The target is Carrier domain-containing protein from Pseudomonadota.

Target sequence: MTDAELSDLVARSLYAVAPDVEGEPIDPNKSFRAQFEIDSMDFLNFVIGLHKATGVEILEQDYPDLQTLSGAVAFLRQRLP

Starting minibinder sequence: SLERRLRPGETPEERIRSNAENLERYSNRLISAVEENPGDLEGILAILRVFLELSRDFIEFIEDVRRAQ

Folding the sequences together gives this model.
């Protein structure tokens, strides 16, 4: 998948857990929690959604990489064919 | 702040239940990590940090519900 396709997938996964974020600009280099009203349960559901959408296994030690849009895209690109 | 994290159609009671279920999940995850990889202290700490974050935010959510009553 291209970076643009991965960015769209990650954004859609975020919107699924926080629909009020859809339509807002996302700074790809700031954490979701710094930009939006996202708590740790929302973040966990976001990670579960990424796993369901991609089949990529995500460990708790990976969670710091997934706090930003750019981090999530890079993480997934390294783990998808 | 109560409105901040309810999904469309979600009640505070449903979100409280989901938070409790996540704590149970991570408690079981921690037990499994300790049993399967006891020397992986970094992995165990990562799981424990998730549990801590969930608990802190859960408390904050309950406080928000209480304030809205």
């Amino acid at each position: 998948m291209t970076d643009a396709e991965l960015s769209d997938l990650v954004a859609r996964s975020l919107y699924a857990v926080a629909p009020d974020v859809e339509g807002e600009p996302i700074d790809p280099n700031k954490s979701f929690r710094a930009q939006f009203e996202i708590d740790s349960m929302d973040f966990l559901n976001f990670v579960i959604g990424l796993h369901k959408a991609t089949g990529v296994e995500i460990l708790e030690q990976d969670y710091p990489d997934l706090q930003t849009l750019s981090g999530a895209v890079a993480f997934l690109r390294q783990r998808l064919p | 702040s109560l409105e901040r994290r309810l999904r469309p159609g979600e009640t505070p009671e449903e979100r409280i239940r989901s938070n409790a279920e996540n704590l149970e999940r991570y408690s079981n995850r921690l037990i499994s990590a300790v049993e399967e990889n006891p020397g992986d202290l970094e992995g165990i700490l990562a799981i424990l940090r998730v549990f801590l974050e969930l608990s802190r935010d859960f408390i904050e959510f309950i406080e928000d519900v209480r304030r809205a009553q």

All structures and binding effects described here are computed, not measured.

Problem: Binder L54, in helix 2, rests against target S40. Which direction does predicted affinity move with L54S?

Solution: Nowhere; it stays about level. Serine hydrogen-bonds to target S40, perhaps offsetting the bonds lost from binder Y26 to target Y63 and binder E53 to target S40. The starting design remains the template.

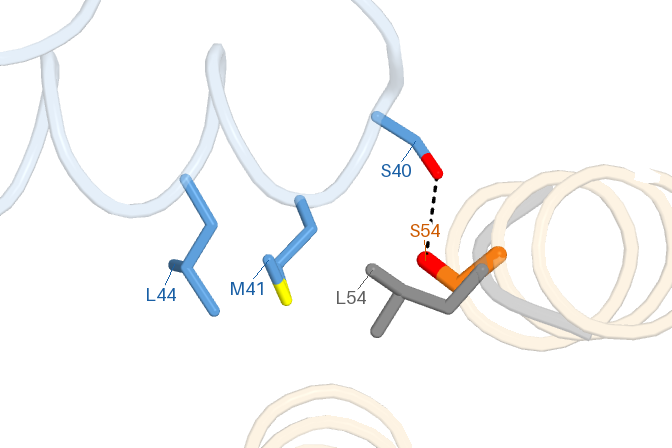
L54S near target S40, M41 and L44, with the old side chain gray, the new one orange and target residues blue. The close-ups each come from a single predicted structure, whose polar contacts are dashed; some don't hold up in repeat predictions, and the text doesn't count them.

Problem: In binder helix 2, A46 touches target E60 and Q61, and I47 touches target E60. Say we engineer in A46M/I47Y. Gain, loss, or no real change in predicted binding?

Solution: Loss. Both new residues meet target E60, the tyrosine with a hydrogen bond, but position 46 leaves target Q61 and binder R15 loses its salt bridge to target D39. The added bulk may shift the binder.

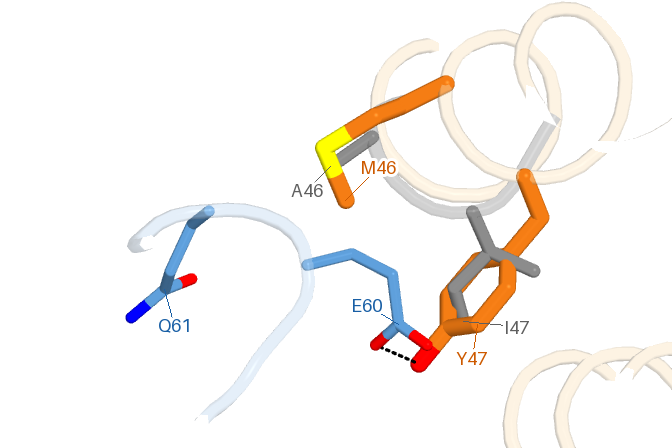
A46M/I47Y beside target E60 and Q61.

Problem: In the binder's opening loop, R5 touches target E37, while R7 hydrogen-bonds to the backbone of target V17 and forms a salt bridge with target D42. Would R5Y/R7I help or hurt the modelled interaction?

Solution: Hurt. Tyrosine lies against target D39, and isoleucine only grazes target V17 and P19. Removing two positive charges beside an acidic surface is the likely cost.

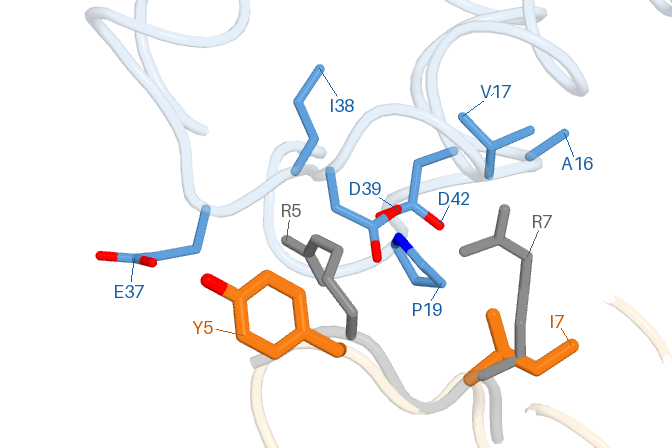
R5Y/R7I among target V17, P19, E37, D39 and D42.

Problem: Binder I31, in helix 1, has no lasting contact with the target. Should I31R be considered a predicted gain-of-binding mutant?

Solution: No, it is neutral. Arginine finds no partner either, probably because this position lies too far from the target.

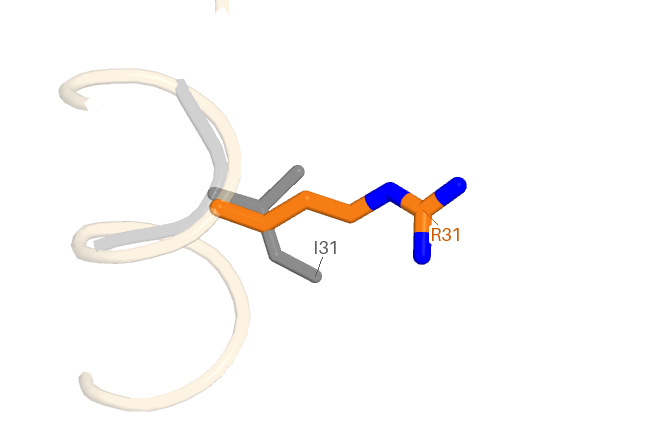
I31R, with no target residue near enough to draw.

Problem: Binder R7 holds target V17 and D42, and binder N19, in helix 1, touches target M41. Which direction does predicted affinity move with R7Q/N19E?

Solution: Downward. Glutamine makes no stable contact, and binder R15 loses its salt bridge to target D42. Glutamate still touches target M41 but puts negative charge near target D39. Lost attraction and new repulsion may both contribute.

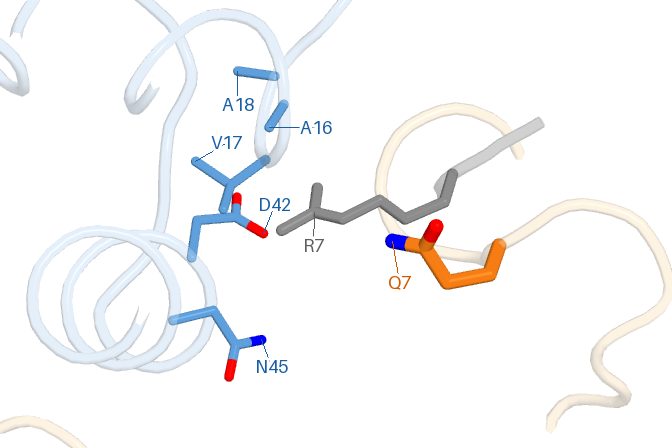
R7Q near target V17, A18 and D42.

Problem: Binder I47 leans on target E60. Say we introduce I47H. Gain, loss, or no real change in computed binding?

Solution: Loss. Histidine hydrogen-bonds to target E60, but binder R29 and A46 no longer pack against that residue, and A46 also leaves target Q61. As with tyrosine here, a polar ring may fit poorly despite the extra bond.

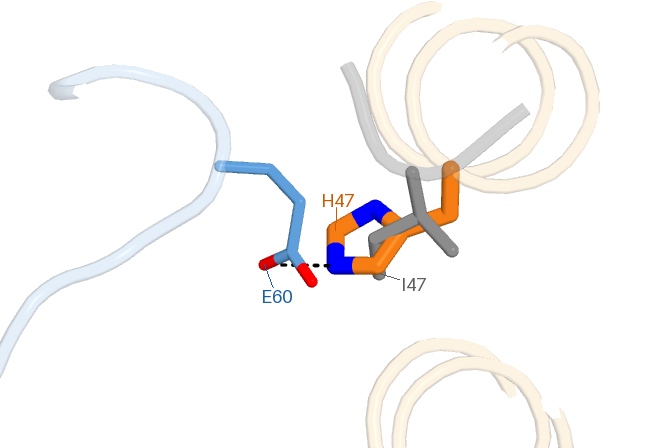
I47H beside target E60.

Problem: Binder N19 sits against target M41. Would N19Q help or hurt the predicted interaction?

Solution: Help. Glutamine touches the same methionine, so the contacts offer no clear explanation. Its extra methylene may improve the fit without bringing glutamate's charge near target D39. This mutant becomes the template.

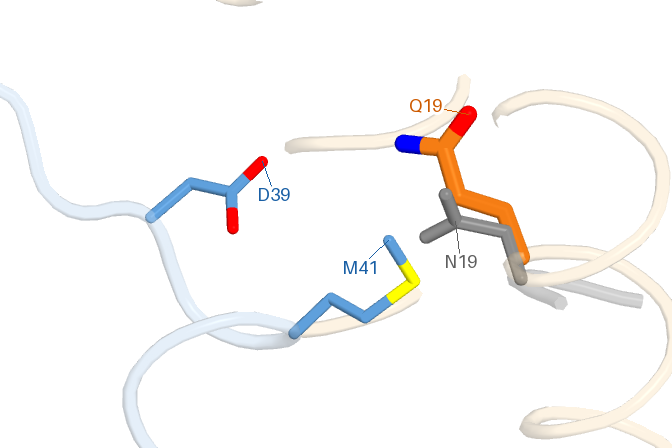
N19Q beside target D39 and M41.

Problem: Binder R25, in helix 1, just brushes target L44 and I48. Should R25Y be considered a gain-of-binding mutant?

Solution: No, it is predicted to lose binding. Tyrosine makes no lasting contact. Binder Q19 leaves target M41, while target E60 loses its hydrogen bond from binder Y26 and its packing with binder R29. In these surroundings, the ring may unsettle helix 1.

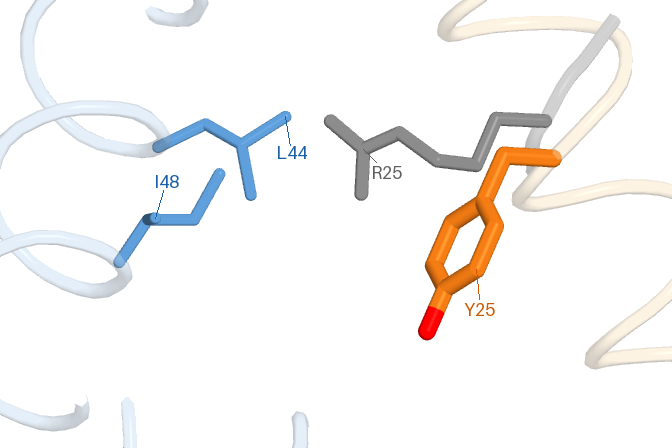
R25Y near target L44 and I48.

Problem: Binder E10, in the loop, has no regular target partner. Binder R15, in helix 1, forms salt bridges with target D39 and D42 and touches target M41. Which direction does computed affinity move with E10F/R15L?

Solution: Downward. Neither new side chain engages the target. Losing the arginine's salt bridges is the likeliest cause, although neither substitution is tested alone.

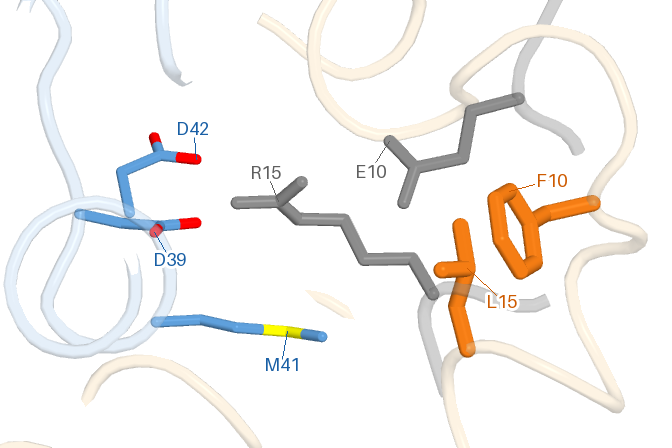
E10F/R15L with target D39, M41 and D42.

Problem: In the template, binder L54 lies against target S40 and M41. Say we engineer in L54Q. Gain, loss, or no real change in predicted binding?

Solution: A large loss. Glutamine hydrogen-bonds to the side chain and backbone of target S40 but leaves target M41, and the backbone hydrogen bond between binder E53 and target S40 disappears. Since serine is tolerated here in the starting design, the trouble may be fitting a longer polar group into a tight space.

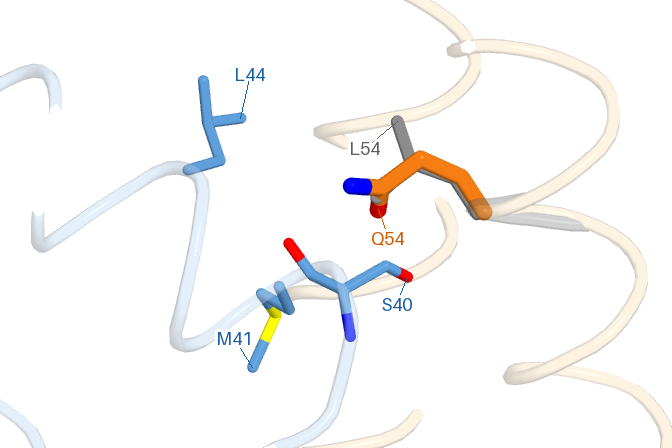
L54Q beside target S40, M41 and L44.

Problem: The binder's own E60, in helix 2, makes no sustained contact with the target. Would E60A help or hurt the modelled interaction?

Solution: Neither, really. Alanine also stays clear of the target, which probably explains the tolerance. Binder R4 loses its salt bridge to target E37 at no evident net cost.

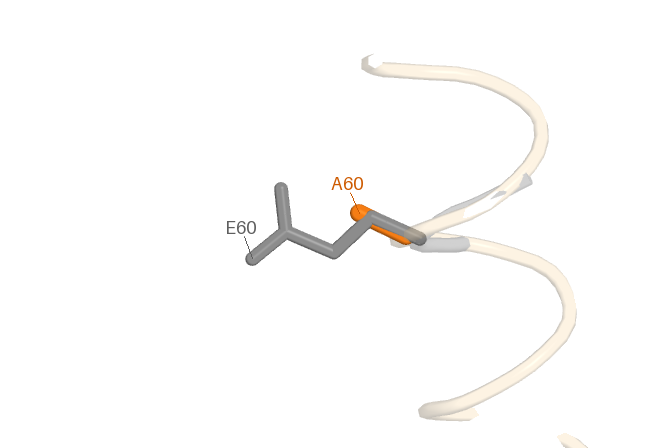
Binder E60A, with no target residue close enough to show.

Problem: Binder V50, in helix 2, nestles against target E60 and Y63. Should V50I be considered a gain-of-binding mutant?

Solution: No, predicted binding weakens. Isoleucine keeps both contacts, but binder Y26 loses its hydrogen bond to target E60. One extra carbon may crowd a space that valine already fills.

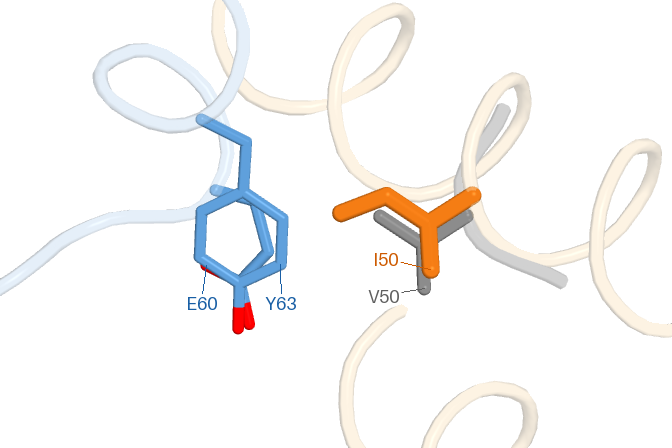
V50I against target E60 and Y63.

Problem: Binder Y26, in helix 1, touches target L44 and E60 and hydrogen-bonds to target E60 and Y63. Which direction does predicted affinity move with Y26M?

Solution: Upward. Methionine gives up the hydrogen bonds but keeps the packing, while binder R25 settles onto target I48 and binder L54 onto target L44. A slimmer nonpolar side chain seems to let its neighbors approach this hydrophobic patch. Y26M joins N19Q in the template.

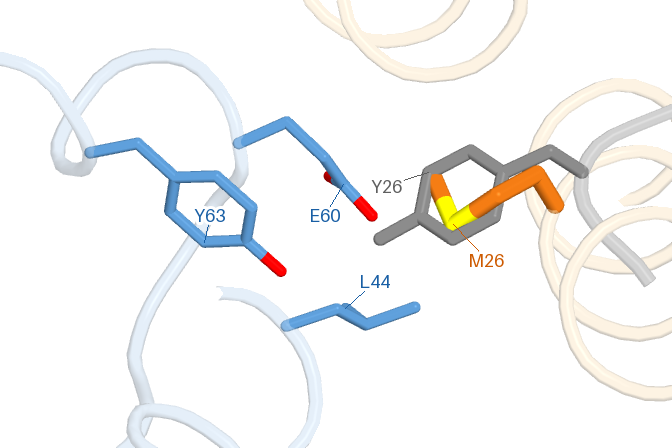
Y26M among target L44, E60 and Y63.

Problem: Binder G43, in helix 2, scarcely reaches target Q61. Say we introduce G43I. Gain, loss, or no real change in expected binding?

Solution: No real change. Isoleucine does rest on target Q61, but touching a flexible polar side chain at the rim probably adds little.

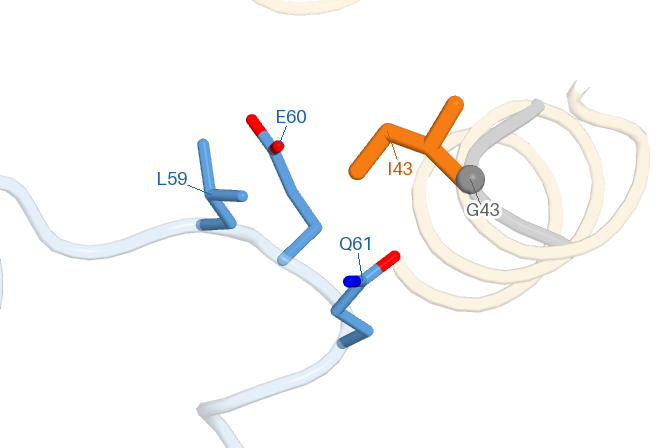
G43I near target L59, E60 and Q61.

Problem: Binder R25 now touches target I48, and binder M26 touches target L44 and E60. Would R25Y/M26I help or hurt the predicted interaction?

Solution: Help. Tyrosine covers target L44 and I48, and isoleucine meets target L44, although binder L54 leaves target M41. R25Y is unfavorable beside binder Y26, so a smaller neighbor may be what lets the ring reach the hydrophobic patch. M26I is not tested alone, so the credit belongs to the pair. Both enter the template.

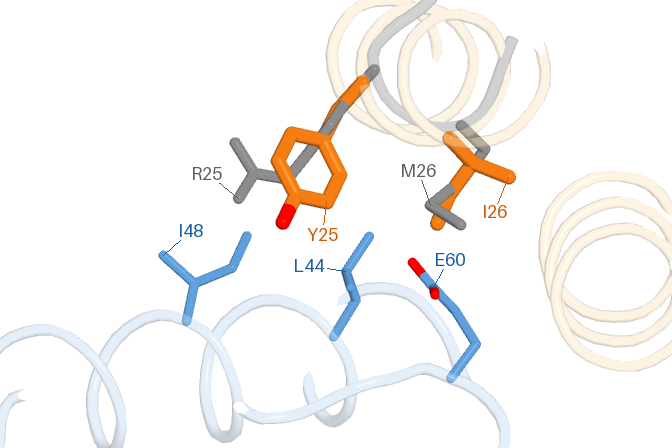
R25Y/M26I with target L44, I48 and E60.

Problem: Binder N22, in helix 1, contacts target L44. Should N22I be considered a gain-of-binding mutant?

Solution: No, the predicted effect is neutral. Isoleucine touches both target M41 and L44, but binder I26 trades target L44 for target E60, which binder R29 stops packing against. The packing seems more rearranged than improved.

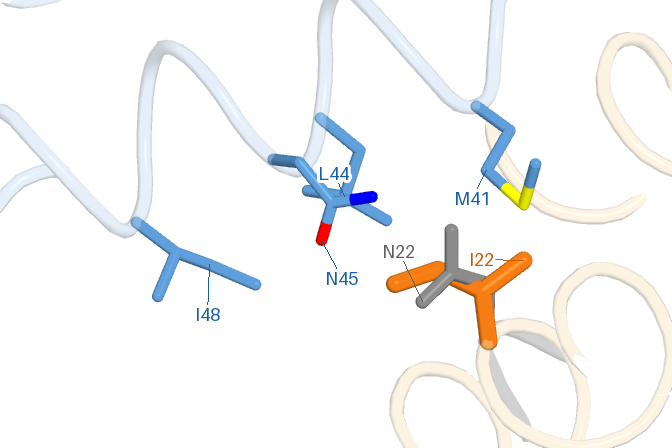
N22I among target M41, L44, N45 and I48.

Problem: Binder Y25 lies across target L44 and I48. Which direction does computed affinity move with Y25W?

Solution: It stays essentially put. Tryptophan covers the same two residues, suggesting that tyrosine already supplies enough aromatic surface.

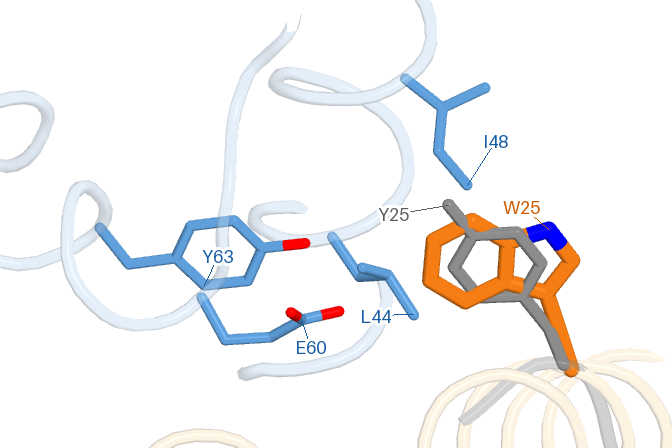
Y25W with target L44, I48, E60 and Y63.

Problem: Binder R4, in the loop, forms a salt bridge with target E37, and binder S18, in helix 1, touches target M41. Say we engineer in R4K/S18Q. Gain, loss, or no real change in predicted binding?

Solution: No real change. Lysine only skims target E37, while glutamine keeps the contact with target M41. That salt bridge may matter little, though the two substitutions could also offset each other.

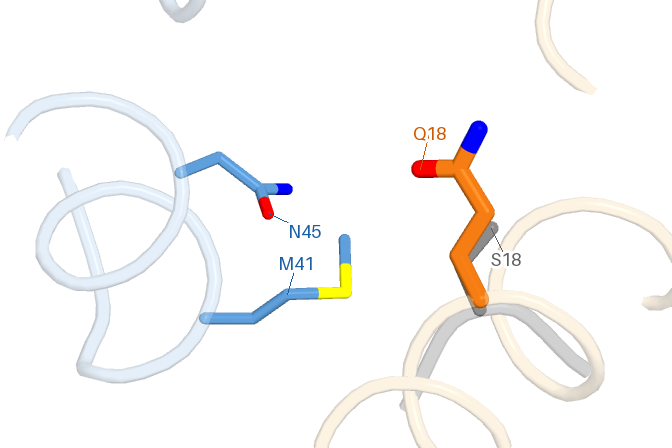
S18Q beside target M41 and N45.

The best design overall is the last template, N19Q/R25Y/Y26I relative to the starting design, and it is predicted to bind far better than that design.

Final sequence: SLERRLRPGETPEERIRSQAENLEYISNRLISAVEENPGDLEGILAILRVFLELSRDFIEFIEDVRRAQ

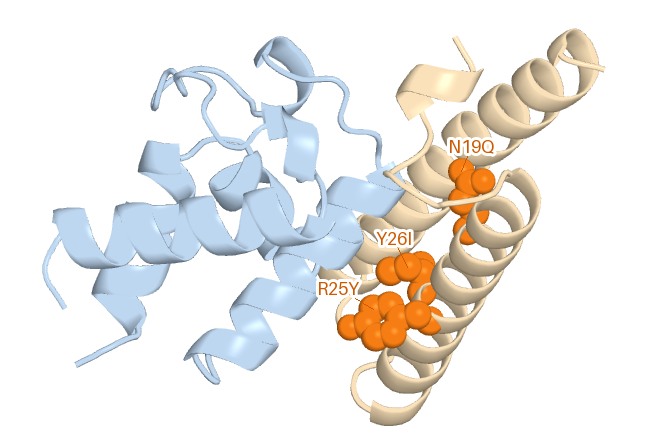
The final complex, with the target pale blue, the binder pale orange and the N19Q/R25Y/Y26I side chains as orange spheres.

The predictions favor a binder that covers the target's hydrophobic M41, L44 and I48 and meets the surrounding acidic residues with positive charge. On binder helix 1, that means neutral glutamine at 19 and an aromatic ring at 25, paired with a nonpolar residue smaller than tyrosine at 26. Arginines supply the charge: binder R7 pairs with target D20 and D42, binder R15 with target D39 and D42, and binder R29 with target E60.

On binder helix 2, the predictions favor keeping compact, nonpolar A46, I47 and V50 against target E60, Q61 and Y63, and leucine at 54 against target S40 and L44. Binder D57 bonds to target R33 and S40, although neither it nor binder R29 is tested by substitution.

The models argue against rings at binder position 47, extra bulk at 50 and especially glutamine at 54. Mutants that remove binder R7 or R15 also fare worse, though each carries a second substitution. Changes at the rim or away from the target offer little, and a new hydrogen bond does not appear to repay disturbed packing.